# Mutating a minibinder against a CARDB domain-containing protein

The target was a CARDB domain-containing protein from unclassified Acidovorax.

Target sequence: MKSSSKYVFLCASLTLACAASAQALPDLVVPSVDSPNLDGGVITVQVKNQGAGPSAACYLALRVVPPGGSLKVFSPKIPALQPGQQVALSVQTGFLLSQAEYEAIADRSNTVQETNEANNRNKGQFGGKP

Starting binder sequence: SMRAIMDVVENFKNGVMGPGMEWKIINEIFDELIAYAEGNPGEADLAEVAKKGKKVIAELKKKYGKKLNDPKAKDEMIADFKKRLIKAVNQ

Predicted structure:
Amino acid sequence: MKSSSKYVFLCASLTLACAASAQALPDLVVPSVDSPNLDGGVITVQVKNQGAGPSAACYLALRVVPPGGSLKVFSPKIPALQPGQQVALSVQTGFLLSQAEYEAIADRSNTVQETNEANNRNKGQFGGKP
Amino acid sequence: SMRAIMDVVENFKNGVMGPGMEWKIINEIFDELIAYAEGNPGEADLAEVAKKGKKVIAELKKKYGKKLNDPKAKDEMIADFKKRLIKAVNQ
């Protein structure tokens, strides 16, 4: 048994307290952006807290560019989420979503401190008839 | 373009609440619209109106501050925004 193990344990206790504080942080991600009926104009955004700590309520930024149209921005509220909790946020856009481009960004304003700020978005384009 | 900018503030009428947070998010949406409009030929009017909207929001933040917790104050802010934006665009 090496004597350095005892110092590593004490340093690990201090590091664990710092790591426990860091491990207590949320990590908001956007696993999917979809529309159950493109003609119905509803976008459903899934937001998940995959971190070890709870997230406070914050906001989603949902950017949508319909084909031939201008950018629309919606900002539904993301409720407080416990670790592992996921929520579906539905946005009624009022227009057809076929071929629309989208980007959803959870907590774009960085109002919730997270362990990974880079994975909080989902960008793509809906299918459907042109 | 004025309708698109007014809609940003209207979207906070019914569902998105938090004192300083709403001011921050409104500003960020206007910044995003400005960047979009400046990167797209033919959207100069959107850029101009969004910049004026951002200036009006700064004035309203001073006037209303944390009062947006009150639904009546929020309704008043939204109406005040529309009035000030129309005035700013017509100058």
């Amino acid at each position: 048994m090496k004597s350095s193990s005892k110092y590593v344990f004490l340093c690990a206790s201090l590091t664990l307290a710092c790591a426990a504080s860091a491990q207590a942080l949320p990590d908001l991600v956007v696993p999917s952006v979809d529309s159950p009926n493109l003609d119905g104009g509803v976008i459903t955004v899934q937001v998940k807290n995959q971190g070890a700590g709870p997230s406070a309520a914050c906001y989603l930024a949902l950017r949508v560019v319909p084909p031939g149209g201008s950018l629309k921005v919606f900002s539904p509220k993301i409720p407080a989420l416990q670790p592992g909790q996921q929520v579906a946020l539905s946005v009624q856009t009022g227009f057809l979503l076929s071929q629309a481009e989208y980007e959803a960004i959870a907590d774009r304003s960085n109002t919730v401190q997270e362990t990974n700020e880079a994975n909080n978005r989902n960008k793509g384009q809906f299918g459907g008839k042109p | 373009s004025m309708r698109a900018i007014m809609d940003v503030v209207e979207n906070f009428k019914n569902g998105v609440m938090g004192p300083g947070m709403e001011w921050k998010i409104i500003n960020e949406i206007f910044d995003e619209l400005i960047a979009y409009a400046e990167g797209n030929p033919g959207e100069a009017d959107l850029a101009e109106v969004a910049k004026k909207g951002k200036k009006v929001i700064a004035e309203l933040k001073k006037k209303y501050g944390k009062k947006l917790n009150d639904p009546k104050a929020k309704d008043e802010m939204i109406a005040d925004f529309k009035k000030r934006l129309i005035k700013a665009v017509n100058q």

All complexes described here were modelled, and their binding outcomes were predicted rather than measured.

## E to W at position 28, E to F at position 32

The variant with W28 and F32 in binder helix 2 underperformed the starting design in silico. Aromatic rings offered more surface to bury than the acids they replaced, but neither design could be placed reliably on the target. The starting design remained the current lead.

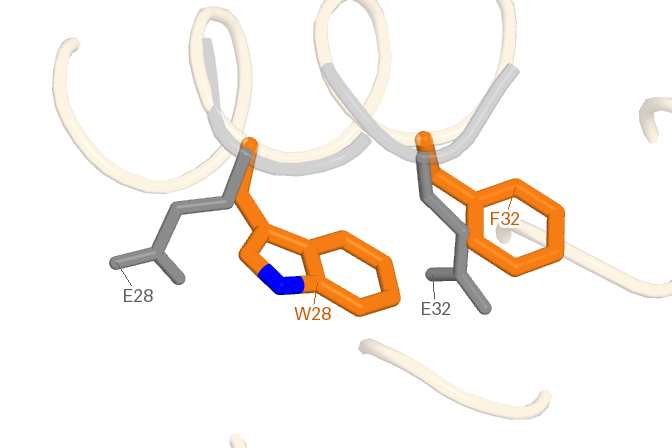
E to W at position 28 and E to F at position 32, with old side chains gray, new ones orange, and no target residue (otherwise blue) near enough to draw. In every panel, a dashed line is a polar contact in that particular model; the text counts only contacts that most of the models share.

## M to Q at position 21, Y to F at position 36

Predicted binding was weaker with Q21 and F36. The first mutation made a binder loop more polar, and the second removed a hydroxyl from helix 2. No dependable contacts were available to explain the result.

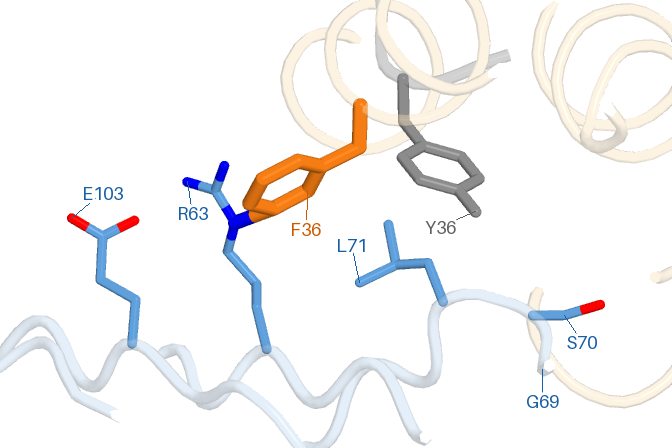
Y to F at position 36, with target R63, S70, L71 and E103.

## N to M at position 11, I to T at position 25

The calculation disfavored M11 with T25. Binder helix 1 lost a hydrogen-bonding amide and helix 2 lost hydrophobic bulk, while the binder's placement stayed uncertain.

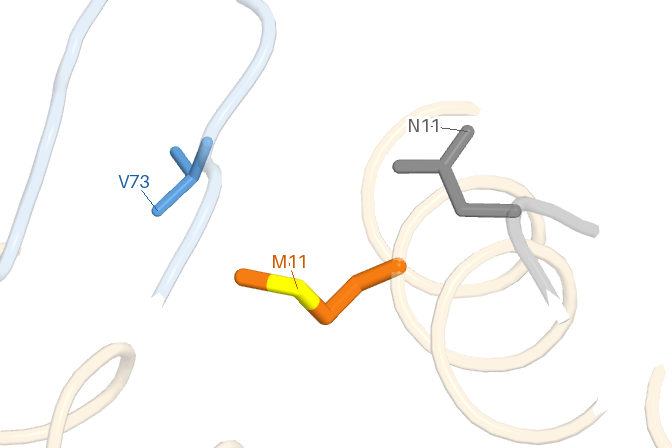
N to M at position 11, with target V73.

## K to R at position 24, E to P at position 28

The variant carrying R24 and P28 was inferior by the score. Proline lacks a backbone NH and may have disturbed binder helix 2, although its effect could not be separated from that of the charge-preserving mutation.

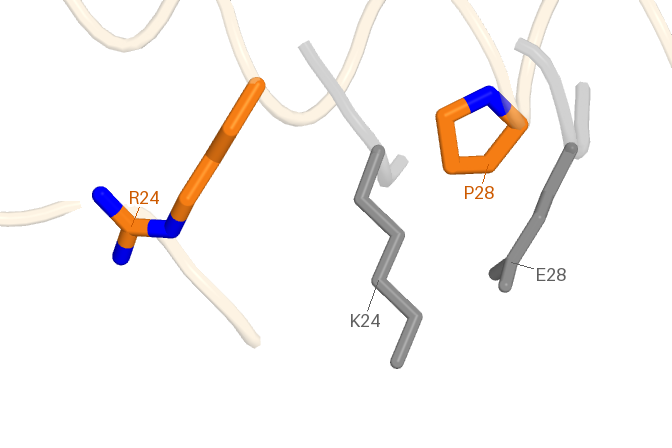
K to R at position 24 and E to P at position 28, with no target residue close enough to show.

## G to E at position 20, Y to D at position 36

Introducing E20 and D36 weakened predicted binding. Acids replaced a flexible loop residue and a helical aromatic residue in the binder, and no well-defined complex emerged.

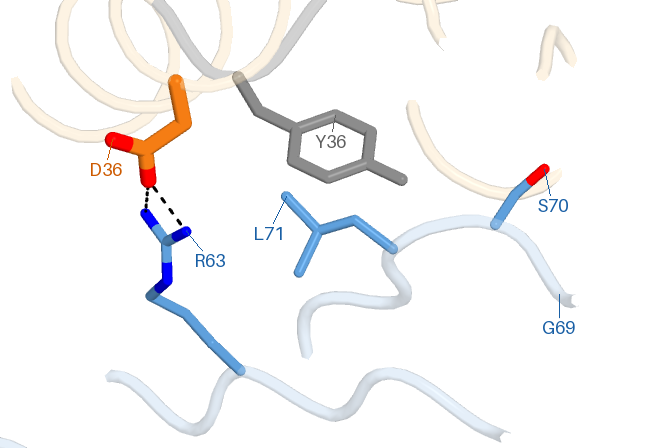
Y to D at position 36, with target R63, G69, S70 and L71.

## M to Y at position 21, E to H at position 43

With Y21 and H43, the binder underperformed the current lead in silico. Both mutations put rings into loops, but the model was too uncertain to assign partners to either.

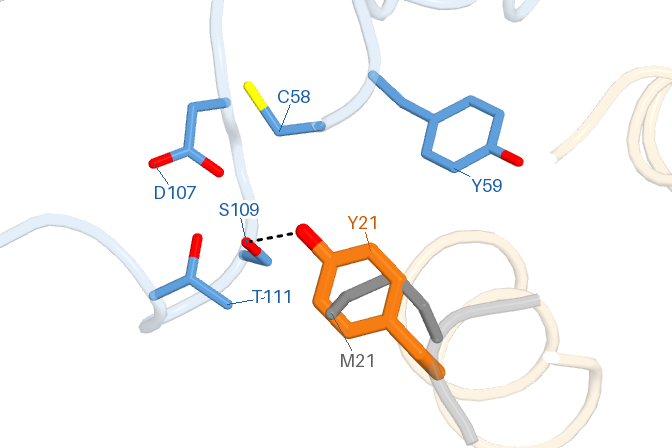
M to Y at position 21, with target Y59, D107, S109 and T111.

## L to F at position 33, Y to T at position 36

The pairing of F33 and T36 was disfavored by the calculation. Threonine branches close to the backbone and may have suited binder helix 2 poorly, though no reliable contacts pointed to a cause.

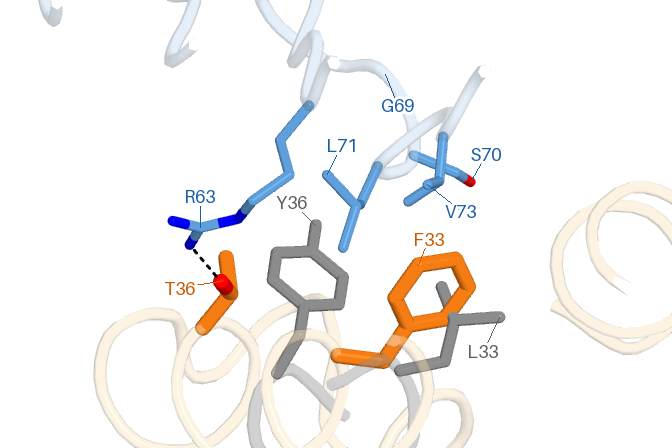
L to F at position 33 and Y to T at position 36, with target R63, S70, L71 and V73.

## E to L at position 32, Y to E at position 36

Predicted binding fell with L32 and E36. In effect, an acid moved one turn along binder helix 2, leaving a hydrophobic side chain behind. The binding arrangement remained unresolved.

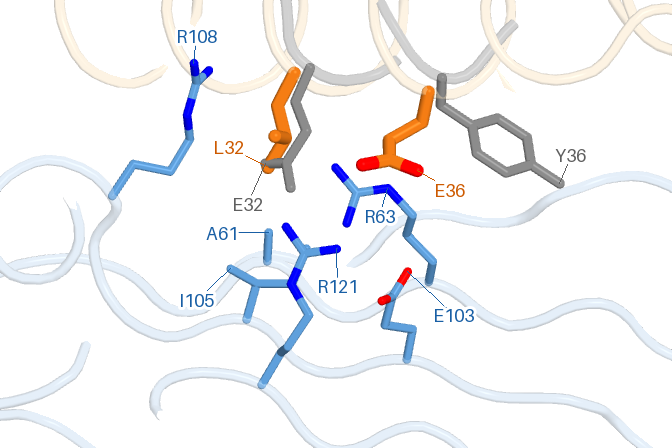
E to L at position 32 and Y to E at position 36, with target R63, E103, I105 and R108.

## N to L at position 11, G to D at position 15

The variant with L11 and D15 proved inferior by the score. Binder helix 1 traded an amide for a hydrophobic group and gained a charge one turn away, without settling on the target.

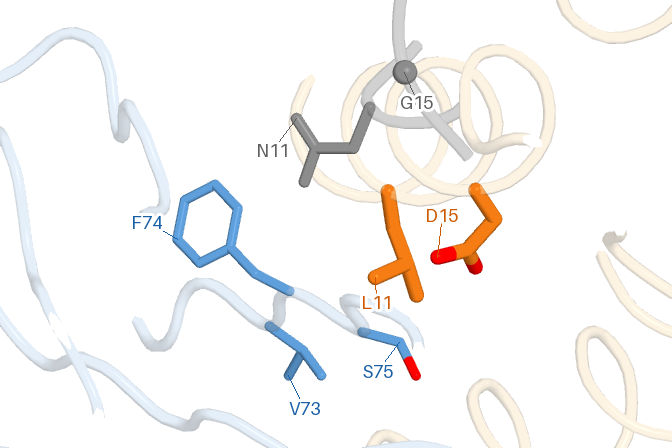
N to L at position 11 and G to D at position 15, with target V73, F74 and S75.

## E to M at position 22, I to F at position 25

Together, M22 and F25 underperformed in silico. Extra hydrophobic surface around the start of binder helix 2 did not yield a trustworthy complex, and the starting design was still the current lead.

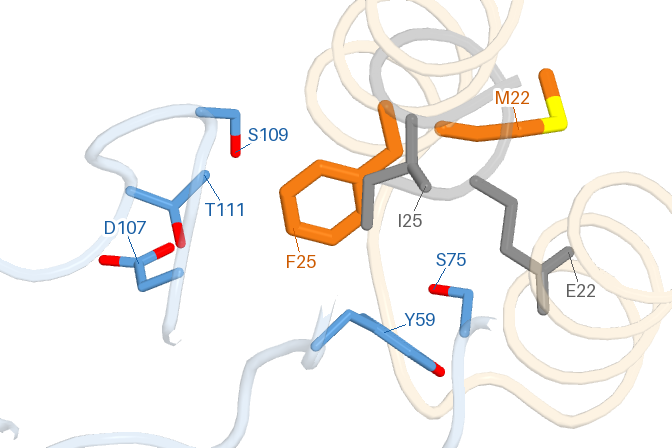
E to M at position 22 and I to F at position 25, with target Y59, S75, S109 and T111.

## Y to H at position 36, K to E at position 82

With H36 and E82, the modelled interface improved greatly. The binder now took up a well-defined position, in which H36 of helix 2 rested against target L71. Histidine kept a flat ring but was smaller than tyrosine, and may have fitted better beside that leucine.

Binder E82, in helix 4, made no lasting contact with the target. Its charge reversal could nevertheless have affected the binder's fold or its attraction to a site rich in basic residues, so neither mutation could take sole credit. Both were carried forward in the variant that became the current lead.

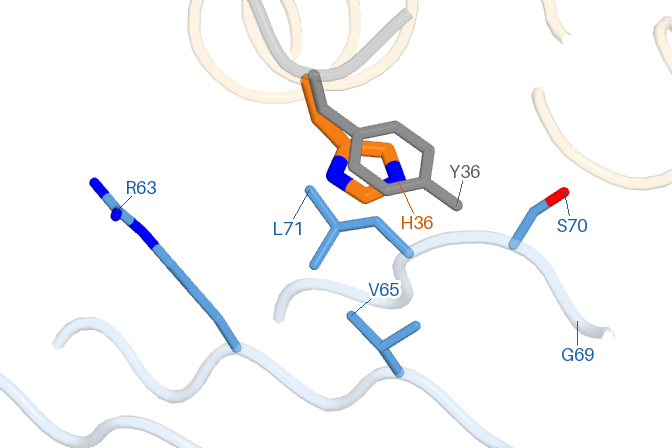
Y to H at position 36, with target R63, V65, S70 and L71.

## N to V at position 14, E to S at position 43

Predicted binding was far weaker with V14 and S43. In the current lead, binder N14 lay against target F74, and binder E43 formed a hydrogen bond to target S70. The variant could no longer be placed reliably. Branched valine may have met the aromatic ring poorly, or serine may have been too short to reach its partner.

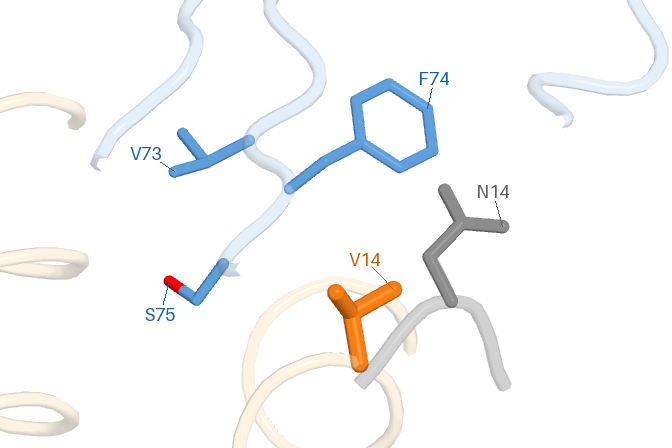
N to V at position 14, with target V73, F74 and S75.

## D to Q at position 7, I to V at position 29

The calculation strongly disfavored Q7 with V29. Binder D7 had hydrogen-bonded to target S70, while binder I29 had nestled against target V73 and S75. Glutamine removed a charge and lengthened the side chain, and valine removed a single carbon. These modest changes left no convincing complex, suggesting that at least one position needed a close fit.

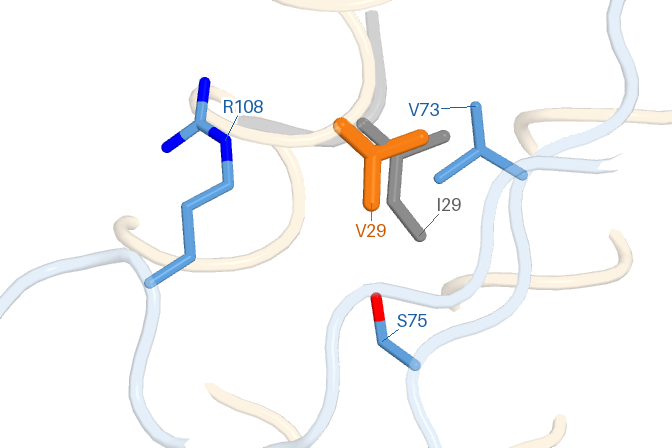
I to V at position 29, with target V73, S75 and R108.

## E to M at position 32, H to S at position 36

The modelled interface deteriorated sharply with M32 and S36. Binder E32 had lain along target R63 and formed salt bridges with target R63 and R108, while binder H36 had touched target L71. Methionine could not pair with those charges, and serine offered little packing surface. Either loss might explain why the binder's position became uncertain.

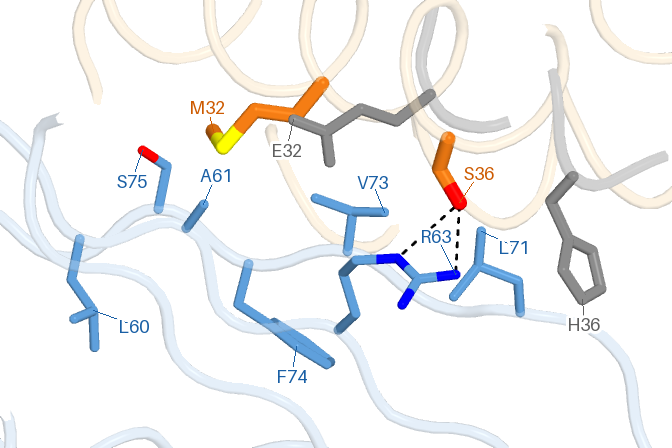
E to M at position 32 and H to S at position 36, with target A61, R63, L71 and V73.

## E to Y at position 10, E to A at position 32

The variant bearing Y10 and A32 was far inferior by the score. Binder E10 had leaned against target K72 and formed a salt bridge with it, so these mutations removed the acids facing both that lysine and target R63 and R108. No dependable arrangement survived. Charge pairing probably mattered, although the cost could not be divided between the two positions.

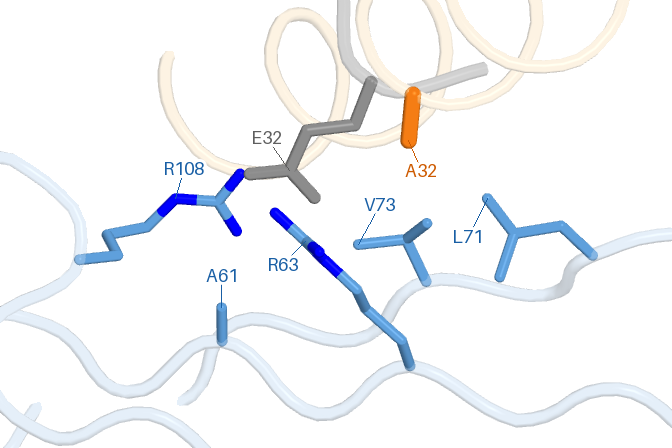
E to A at position 32, with target R63, L71, V73 and R108.

## N to Y at position 14, I to S at position 25

The combination of Y14 and S25 underperformed in silico by a wide margin. Where binder N14 had touched target F74, the larger Y14 also reached target K72, T93 and F95. Binder I25 had contacted target Y59 and R108, whereas S25 kept Y59, lost R108 and hydrogen-bonded to the backbone of target S75.

The binder also shifted. Its E22 left target Y59 for a salt bridge with target K77, and its K24 and E28 moved against that tyrosine. Binder G20 lost its backbone hydrogen bond to target Y59, and binder M21 parted from target S75. The new contacts apparently did not compensate for the displaced loop or the lost hydrophobic bulk at position 25, and the current lead was retained.

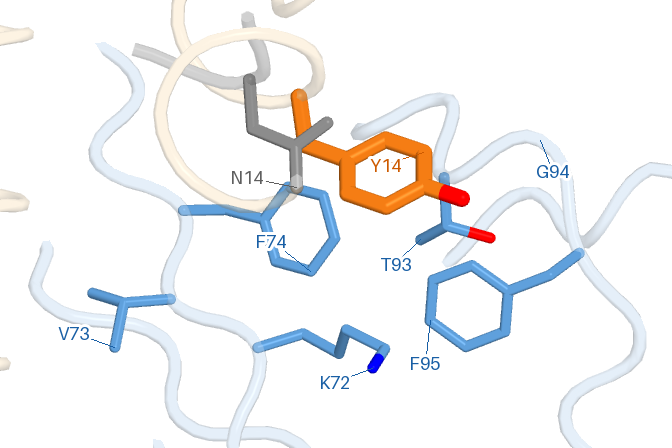
N to Y at position 14, with target K72, F74, T93 and F95.

## G to E at position 18, E to D at position 32

Predicted binding was stronger with E18 and D32. In the binder's loop, G18 had made no persistent target contact, whereas E18 lay against target S75 and P76. Binder D32 preserved the salt bridges to target R63 and R108, with its packing transferred from R63 to R108. Elsewhere, binder D7 gained a salt bridge with target K72, and binder E43 lost its hydrogen bond to target S70.

Unlike the earlier replacements at position 32, aspartate kept the negative charge. The gain could have come from the shorter acid, the added loop contact or both, and both mutations were kept.

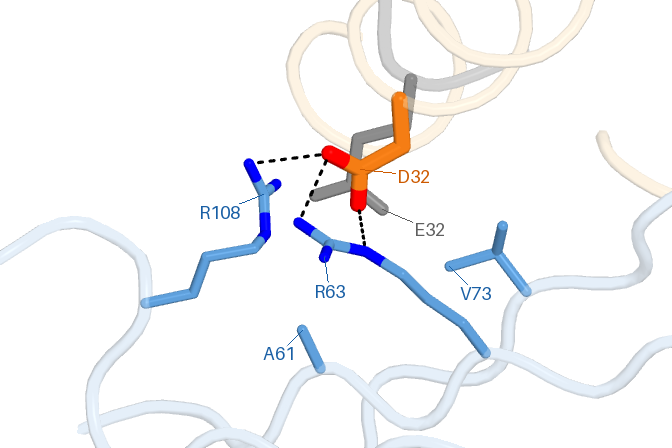
E to D at position 32, with target A61, R63, V73 and R108.

## The resulting design and the target's preferences

This last variant was the best overall, with far stronger predicted binding than the starting design. It carried G to E at position 18, E to D at position 32, Y to H at position 36 and K to E at position 82.

Final binder sequence: SMRAIMDVVENFKNGVMEPGMEWKIINEIFDDLIAHAEGNPGEADLAEVAKKGKKVIAELKKKYGKKLNDPKAKDEMIADFEKRLIKAVNQ

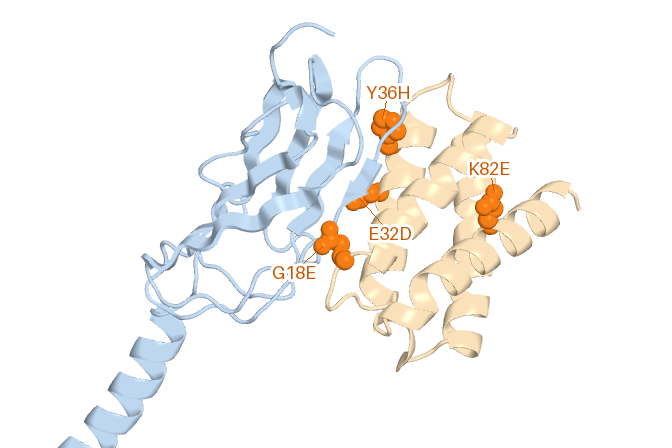
The final complex, with the target pale blue, the binder pale orange and side chains that differ from the start as orange spheres.

The predictions favored acids facing the target's basic residues. Binder D32 paired with target R63 and R108, binder E28 engaged target R108 and S109, and binder D7 and E10 met target K72. Nearby, the amide-bearing binder N11 hydrogen-bonded to the target backbone at L71 and V73.

For packing, the favored design used medium-sized side chains: binder N14 against target F74, hydrophobic binder I25 against target Y59, binder I29 against target V73 and S75, and the compact ring of binder H36 against target L71. The binder's loop extended this surface, with the long side chains of E18 and M21 at target S75, and with G20 and E22 hydrogen-bonded to target Y59.

The predictions disfavored variants that removed the acids at binder positions 7, 10 or 32, shrank I25, I29 or H36, or put valine or tyrosine at position 14. Because every variant changed two positions, each of these preferences remained an inference from paired mutations.